Q: The target is a YlxR domain-containing protein, possibly just one domain of it: MHIGPVRTCVGCRLRAVDAELLRVVLVAGVLVPDPGRRRPGRGAWLHPDPECLRVAERRRAFPRALRVPGPLDVAAVREHLEQRLGT

The starting binder is a nanobody: QLQLVESGGGLVQPGGSLRLSCAASGFSISKVPMAWVRQPHGKGLEYIATINSDGDSTYYSDSVKGRFTISRDNAKNTLYLQMNSLKPEDTAMYYCARLKVSYYGFYWYKGQGTQVTVSS

Folding the sequences together gives this model.
């Protein structure tokens, strides 16, 4: 049985197919959304849900997932999620 | 209106120093990630330094780490790049940039740029 890629949300720690998650990457030291999943490099995966973002930030999950020193500023990811909710 | 105006470029000998400035208007530089990017003639853009909205988190590319320092003055709404120990390979157009985020991703809004030329 073939299943698409399964990733773990860095916020809630539940697994989901990658189509259900937002990929987040580090570009020049800035944590940015990658909704098209086309950017190169290591990514972190997050439900596109403000609660998952809040938990991930509180637990410093992004530095750990991206293997960089922290903390990382989540403002760009937060702005992206706000625009999704307004749609 | 959102504007970024770079200045401080020029001709300098190898080993010299320059300080670039970027005057911002239409937004507060303390609220968004800001960056310096450069484009050598005929080449692609290179992201060389960033400062996140918290003011403490910075990034430097390996090509400039230890030689360049990004900083900002929130009261003047101005971003700076201190460039020391300049090398000929630092010759490029230097742009100040702010991050803009959308539903479909993000992009860097850049100013007009200022030319830095390092020649022996």
């Amino acid at each position: 049985m073939h299943i698409g890629p399964v990733r773990t949300c860095v916020g809630c720690r539940l697994r989901a197919v990658d189509a259900e998650l937002l990929r987040v990457v580090l570009v020049a030291g800035v944590l940015v959304p990658d909704p098209g999943r086309r950017r190169p490099g290591r990514g972190a995966w997050l439900h596109p849900d403000p609660e998952c973002l809040r938990v991930a930030e509180r637990r410093r999950a992004f530095p750990r997932a991206l293997r960089v020193p922290g903390p990382l500023d989540v403002a760009a990811v937060r702005e992206h999620l706000e625009q999704r909710l307004g749609t | 209106q959102l504007q970024l105006v770079e200045s401080g470029g020029g001709l300098v000998q190898p080993g010299g120093s320059l300080r670039l400035s970027c005057a911002a208007s239409g937004f507060s530089i303390s609220k968004v990630p800001m960056a310096w990017v450069r484009q050598p003639h005929g080449k692609g853009l290179e992201y060389i330094a960033t400062i996140n909205s918290d003011g403490d988190s910075t990034y430097y590319s390996d090509s400039v780490k230890g030689r360049f320092t990004i900083s900002r003055d929130n009261a003047k709404n101005t971003l700076y790049l201190q460039m020391n120990s300049l090398k000929p390979e630092d010759t490029a157009m230097y742009y100040c940039a702010r991050l803009k985020v959308s539903y479909y991703g993000f992009y860097w809004y850049k100013g007009q740029g200022t030319q830095v030329t390092v020649s022996s």

Where do they meet?

A: The site includes the target's strand residues Val27, Val30 and Val32, its loop residues Ala28, Gly29, Arg39 and Pro71 to Asp73, and its helical surface from Ala75 to Arg84. All structures here are computed, and every verdict on binding comes from a predicted interface score, not a measurement. Numbering runs sequentially along each chain, without an antibody scheme.

Q: The first step is S57I. The binder's Ser57 only grazes target Pro71. What happens?

A: The variant is a better predicted binder and becomes the baseline, the design that further replacements build on. Ile57 rests against target Pro71, Leu72 and Asp73, so its larger nonpolar side chain probably covers this loop better. The binder's Asn52 switches its hydrogen bond from target Gly29 to Asp73, while binder Ser53 loses its backbone bond to that aspartate.

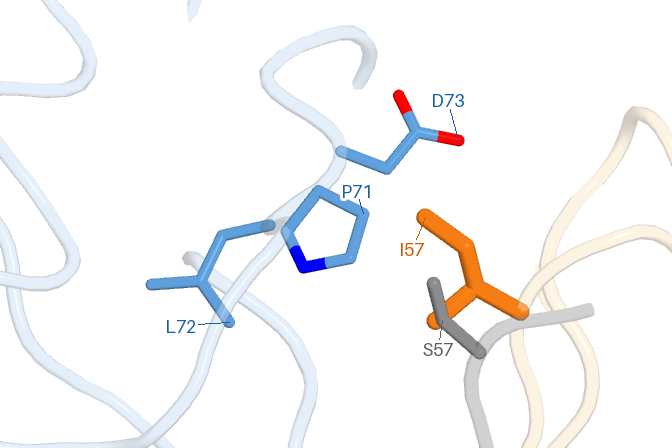
S57I beside target Pro71, Leu72 and Asp73, with the old side chain gray, the new one orange and target residues blue. Each close-up shows one of several predicted models, with close polar atoms joined by dashes; the text counts only contacts that most of the models share.

Q: What about S102Q? The backbone of binder Ser102 hydrogen-bonds to target His80.

A: It is inferior by the score, so serine stays. Gln102 makes the same backbone bond, and the contacts do not explain the drop.

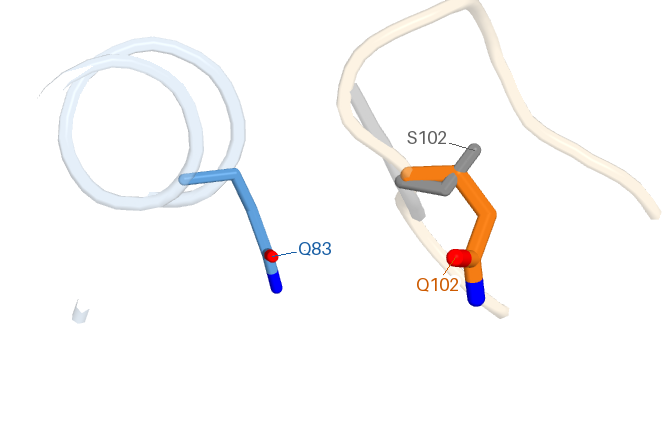
S102Q with target Gln83.

Q: Next come S53Q, K100N, S102T and F106Y. In the binder, Ser53 brushes target Asp73, Lys100 has no steady partner, Ser102 bonds to target His80, and Phe106 lies against target Val27, Val32 and Arg39.

A: This set is superior by the score, and all four enter the baseline. Tyr106 leaves target Val27, keeps Val32 and hydrogen-bonds to Arg39. Gln53 skims target Asp73 and Ala75, Asn100 has no steady contact, and Thr102 keeps the backbone bond. The tyrosine hydroxyl plausibly helps, but its effect is not isolated.

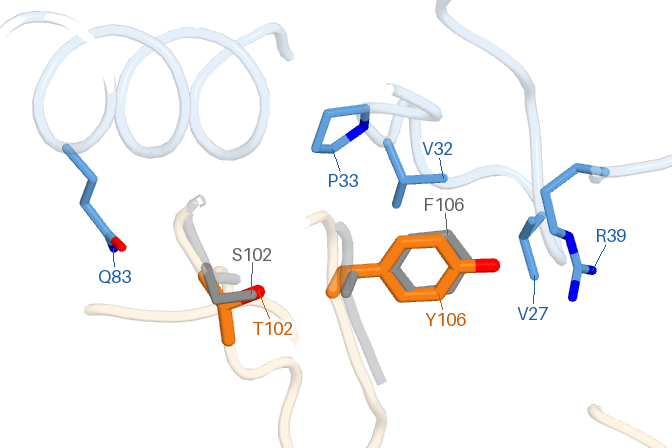
F106Y and S102T with target Val27, Val32, Arg39 and Gln83.

Q: And T50R, N52E, V101I and Y106R? Binder Thr50, Asn52 and Tyr106 hydrogen-bond to target Ala28, Asp73 and Arg39 respectively, and binder Val101 sits against target Ala76, Glu79 and His80.

A: That gives a far poorer predicted binder, and the baseline stands. No reliable binding arrangement emerges, so the new contacts are unknown. Putting charges in place of neutral hydrogen-bonding groups may disrupt the fit.

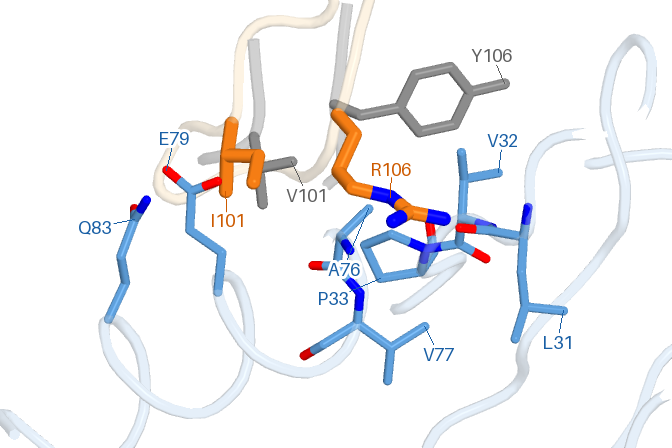
Y106R and V101I overlaid on the baseline pose, near target Val32, Ala76 and Glu79.

Q: How do P33M, Q53M, Y59K and V101K fare? Binder Pro33 touches target Val30, binder Gln53 skims target Asp73 and Ala75, binder Tyr59 covers target Ala28 and Gly29, and binder Val101 meets the target helix.

A: They are far inferior by the score and are dropped. The nanobody cannot be placed with confidence. Burying lysines where uncharged side chains sat could be costly.

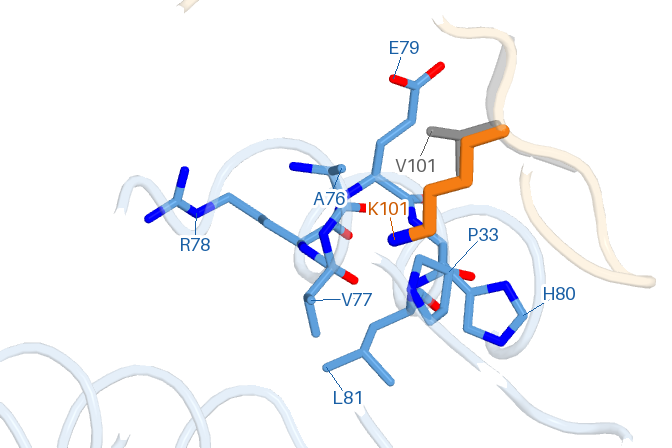
V101K overlaid on the baseline pose, near target Ala76, Glu79 and His80.

Q: Take Q53Y, I57R, Y104S and Y106F. The binder's Gln53 and Ile57 lie by target Asp73, its Tyr104 grazes target Pro35 and His80, and its Tyr106 bonds to target Arg39.

A: The result is a much poorer predicted binder and is not kept. Tyr53 settles against target Asp73 and Ala75, but Arg57 hardly reaches the loop, and Ser104 stays peripheral. Phe106 touches target Val27, Val32 and Arg39 without a hydrogen bond, and binder Asn52 loses its bond too. These losses probably outweigh the added packing.

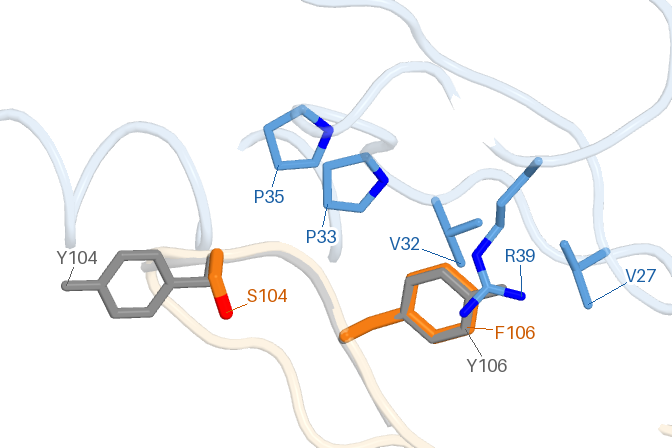
Y106F and Y104S with target Val27, Val32, Pro35 and Arg39.

Q: What of Y59R with L99Y? Binder Tyr59 covers target Ala28 and Gly29, while binder Leu99 presses on target Val32.

A: By the score, the pair is far inferior, so the baseline holds. There is no dependable pose to inspect. Either the new charge or the bulkier ring might be responsible.

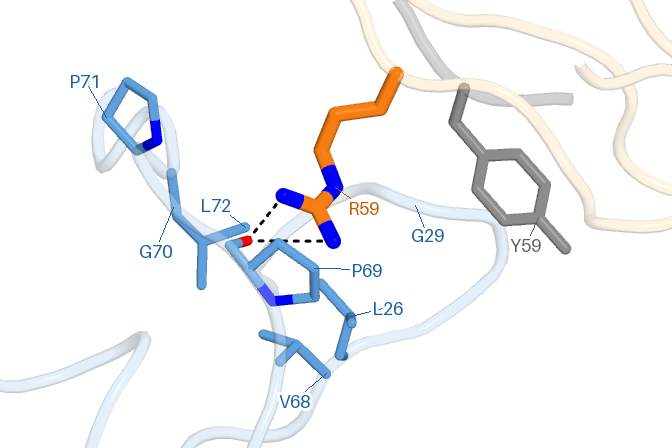
Y59R with target Leu26, Gly29, Pro71 and Leu72.

Q: The next step pairs I57M with W108N. Binder Ile57 lies along target Pro71 to Asp73, and binder Trp108 touches target Val30.

A: This is a far poorer predicted binder, and neither replacement stays. Its placement is uncertain. Trading a large aromatic ring for a small polar group may remove support, though methionine could also contribute.

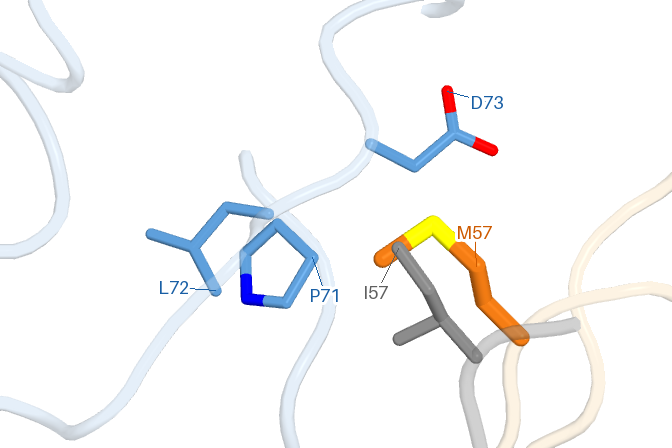
I57M with target Pro71, Leu72 and Asp73.

Q: What does L99I do alone, given binder Leu99's contact with target Val32?

A: It is far inferior by the score, and leucine remains. Ile99 only brushes target Val30, Val32 and Ala76. The two side chains are isomers, but isoleucine branches nearer the backbone, so shape appears to matter beyond hydrophobicity.

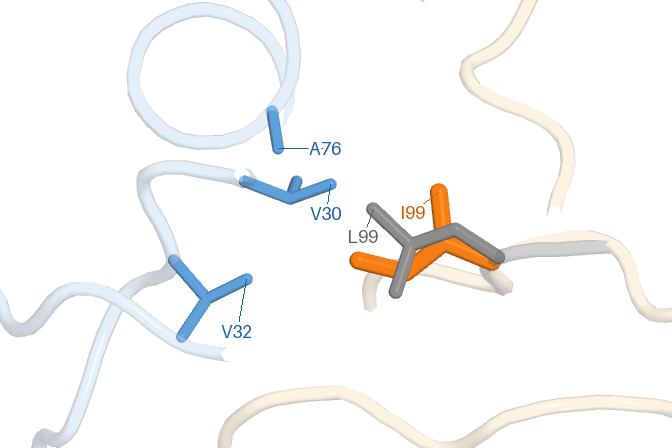
L99I with target Val30, Val32 and Ala76.

Q: And I57R with Y106F? Binder Ile57 covers target Pro71 to Asp73, and binder Tyr106 meets target Val32 and Arg39.

A: They make a poorer predicted binder, leaving the baseline unchanged. Arg57 touches target Pro71 and bonds to its backbone but leaves the rest of that loop. Phe106 contacts target Val27, Val32 and Arg39 with no hydrogen bond. The binder's Asn52 and Trp108 also lose their contacts, so the cost may be spread over several positions.

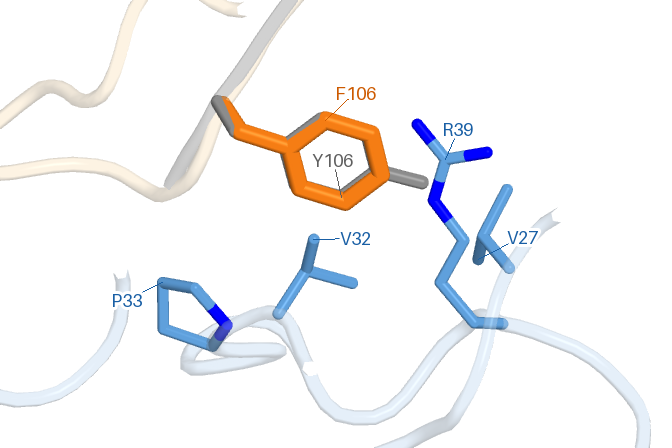
Y106F with target Val27, Val32, Pro33 and Arg39.

Q: Suppose the only replacement is I57E, again where isoleucine meets target Pro71, Leu72 and Asp73.

A: The score marks it as far inferior, so isoleucine stays. Glu57 holds only target Pro71, and binder Asn52 loses target Asp73. A carboxylate probably suits neither the nonpolar patch nor the negative charge beside it.

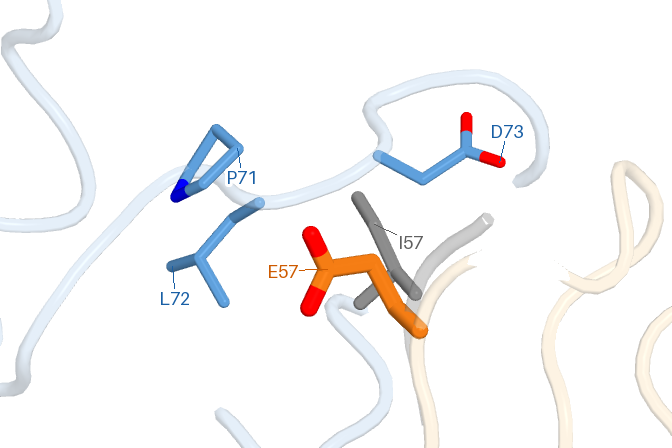
I57E with target Pro71, Leu72 and Asp73.

Q: How about W108V, where the binder's tryptophan leans on target Val30?

A: It yields a much poorer predicted binder and is discarded. Val108 makes no lasting target contact, although binder Tyr47 gains one with target Val27. Valine may be too small to reach the strand or to brace the binder's own neighboring loop.

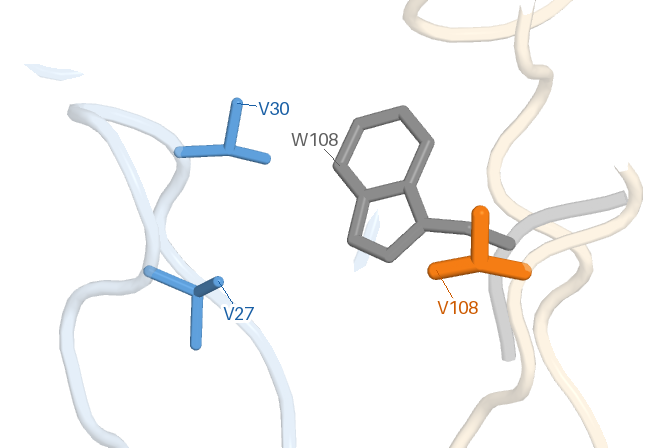
W108V with target Val27 and Val30.

Q: Now Y59K and G105V. Binder Tyr59 rests on target Ala28 and Gly29, and binder Gly105 lightly touches target Pro33, Pro35 and His80.

A: The combination is far inferior by the score and is set aside. With no trustworthy pose, the cause is open. Lysine lacks the flat ring, and valine may restrict a backbone shape that glycine allows.

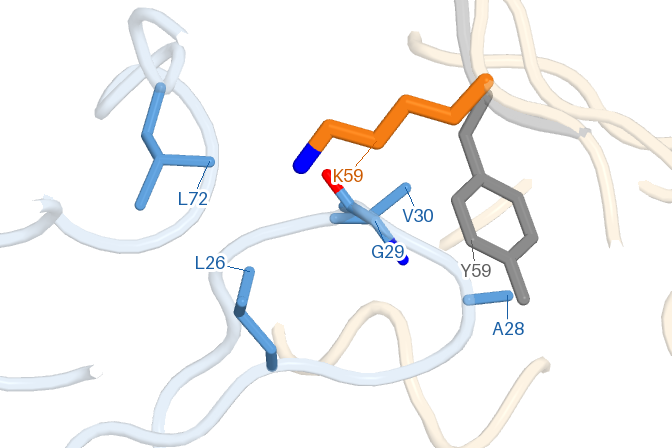
Y59K overlaid on the baseline pose, near target Ala28, Gly29 and Val30.

Q: What about Y59L with V101R? Binder Tyr59 covers that same target turn, and binder Val101 nestles against target Ala76, Glu79 and His80.

A: The baseline stays, as this is a far poorer predicted binder. No convincing complex is predicted. Arginine might crowd the helix despite the nearby acidic residue, or leucine might cover the turn less well.

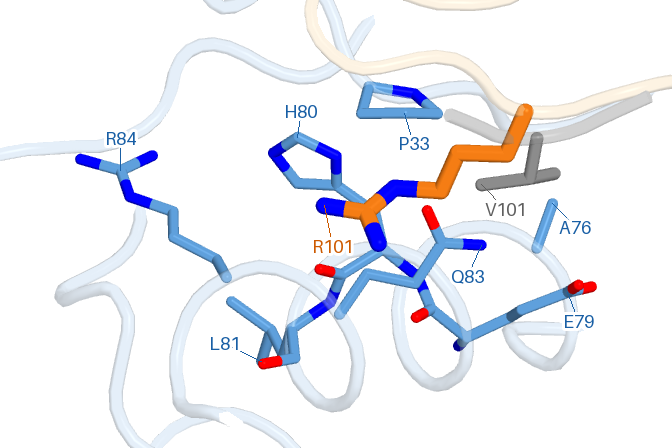
V101R overlaid on the baseline pose, near target Ala76, Glu79, His80 and Gln83.

Q: Consider P33W, T50W, Y103T and G105M. The binder's Pro33 and Thr50 touch target Val30, its Tyr103 meets target Gln83 and Arg84, and its Gly105 grazes target Pro33, Pro35 and His80.

A: This step is far inferior by the score, and nothing carries forward. The new contacts cannot be assigned reliably. Two tryptophans in place of compact residues could overfill the space along the target strand.

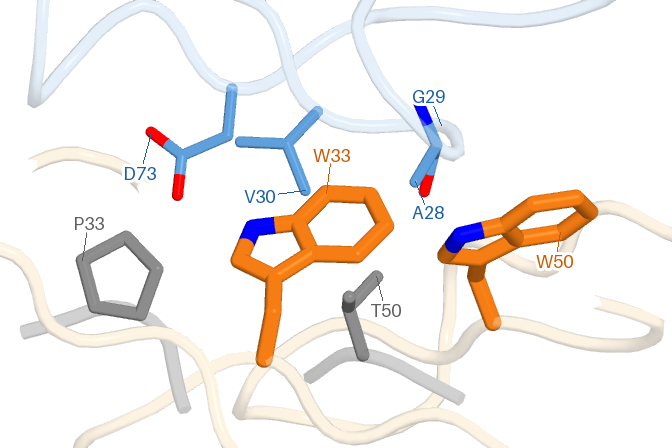
P33W and T50W with target Ala28, Gly29, Val30 and Asp73.

Q: And I57L with L99I? Binder Ile57 spans target Pro71 to Asp73, and binder Leu99 contacts target Val32.

A: The pair makes a much poorer predicted binder and is dropped. Leu57 keeps target Pro71 and Leu72 but not Asp73, and Ile99 again makes only glancing contacts. L99I causes a large drop alone, so leucine at 57 need not be to blame.

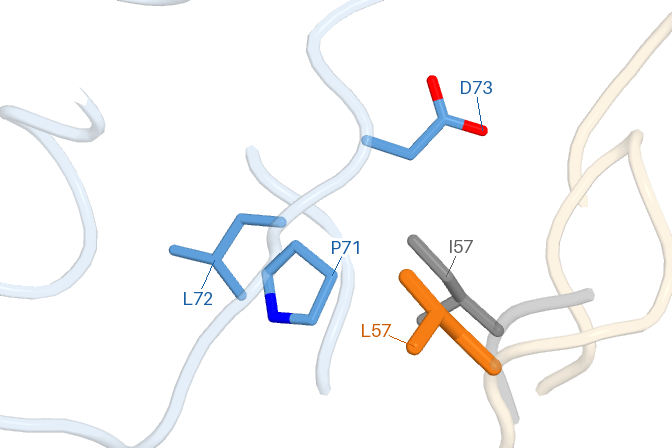
I57L with target Pro71, Leu72 and Asp73.

Q: What happens with I29F and D56S? Neither Ile29 nor Asp56 of the binder steadily touches the target.

A: The variant is inferior by the score, so both residues stay as they were. The new side chains make no steady contact either. Binder Asp54 is no longer near the like charge of target Asp73, but binder Pro33 loses target Val30, which suggests an indirect shift in the binding loops.

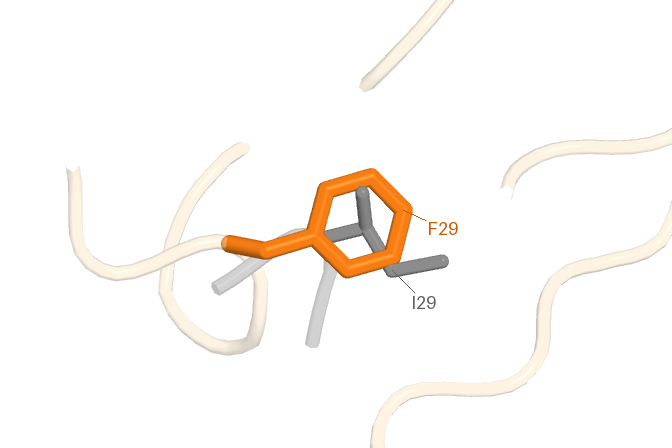
I29F, with no target residue close enough to be drawn.

Q: How do T50I, Y59I, L99Y and V101I fare together? The binder's Thr50 hydrogen-bonds to the backbone of target Ala28, its Tyr59 covers target Ala28 and Gly29, its Leu99 touches target Val32, and its Val101 lies against the target helix.

A: They give a far poorer predicted binder, so the baseline is unchanged. The pose is too uncertain to reveal new contacts. Isoleucine at 50 lacks threonine's hydroxyl, and tyrosine at 99 may fit less well than leucine, but no single replacement can be blamed.

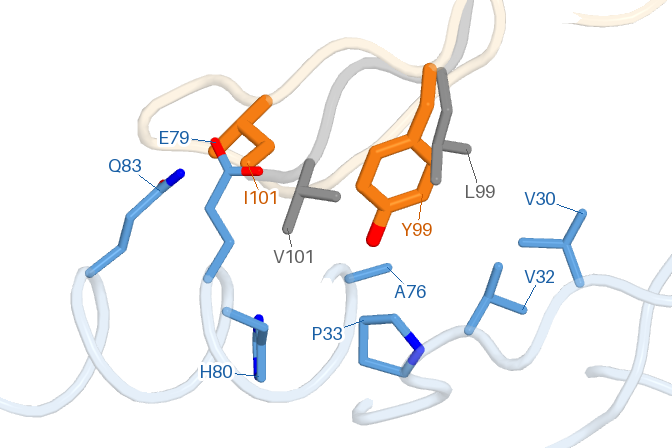
L99Y and V101I overlaid on the baseline pose, near target Val30, Val32, Ala76, Glu79 and His80.

Q: Then V32Y and P33T? Binder Val32 has no steady target contact, and binder Pro33 sits on target Val30.

A: This is a better predicted binder, and both join the baseline. Tyr32 has no steady partner, while Thr33 keeps target Val30. Binder Asp54 is no longer close to target Asp73, and binder Trp108 loses target Val30. Reduced repulsion or a more favorable loop shape may help, but the contacts do not settle it.

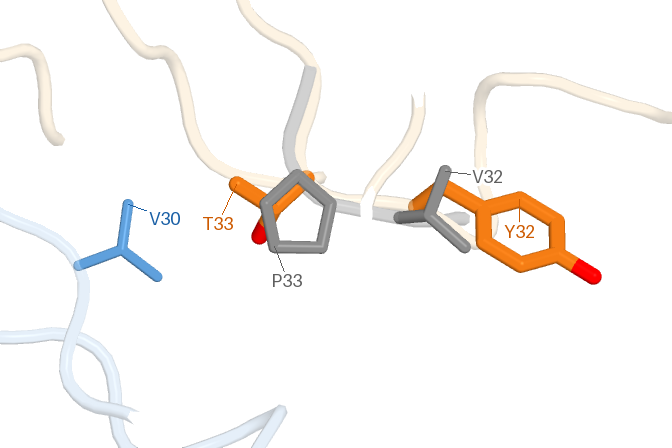
P33T and V32Y with target Val30.

Q: Which design is best overall?

A: The one carrying V32Y, P33T, S53Q, S57I, K100N, S102T and F106Y: QLQLVESGGGLVQPGGSLRLSCAASGFSISKYTMAWVRQPHGKGLEYIATINQDGDITYYSDSVKGRFTISRDNAKNTLYLQMNSLKPEDTAMYYCARLNVTYYGYYWYKGQGTQVTVSS

It is far superior to the start by the score, and its interface is predicted with confidence.

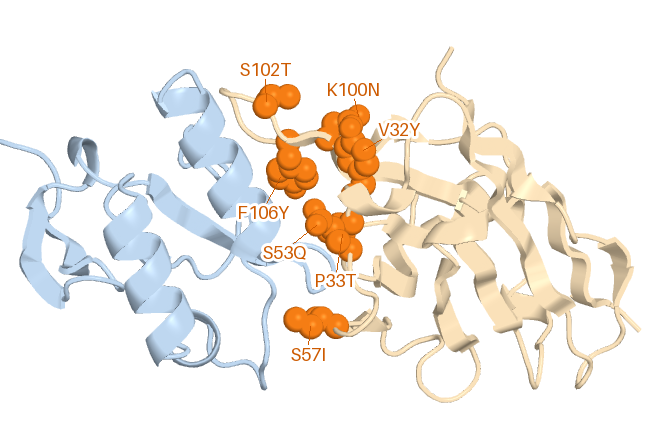
The final complex, with the target pale blue, the binder pale orange and side chains that differ from the start as orange spheres.

Q: What does this target want from a binder?

A: The predictions favor closely fitting, uncharged side chains. Single replacements give the clearest evidence: isoleucine at binder position 57 against target Pro71 to Asp73, and leucine at 99 against target Val32. Tryptophan is also favored over valine at 108, although its direct contact is absent from the best design.

The other preferences rest on contacts and grouped replacements. The binder's compact Thr33 and Thr50 and aromatic Tyr47 and Tyr59 cover target Ala28 to Val30. Its Asn52 and Tyr106 offer neutral hydrogen-bonding groups to target Asp73 and Arg39. Its Val101, Thr102 and Tyr103 line the target helix, bonding through their backbones to target His80 and Gln83.

The predictions disfavor glutamate at binder position 57, isoleucine at 99 and glutamine at 102. Combinations that put positive charge at 59 or 101, or larger side chains at 33 or 50, also fare badly, though the individual causes remain uncertain.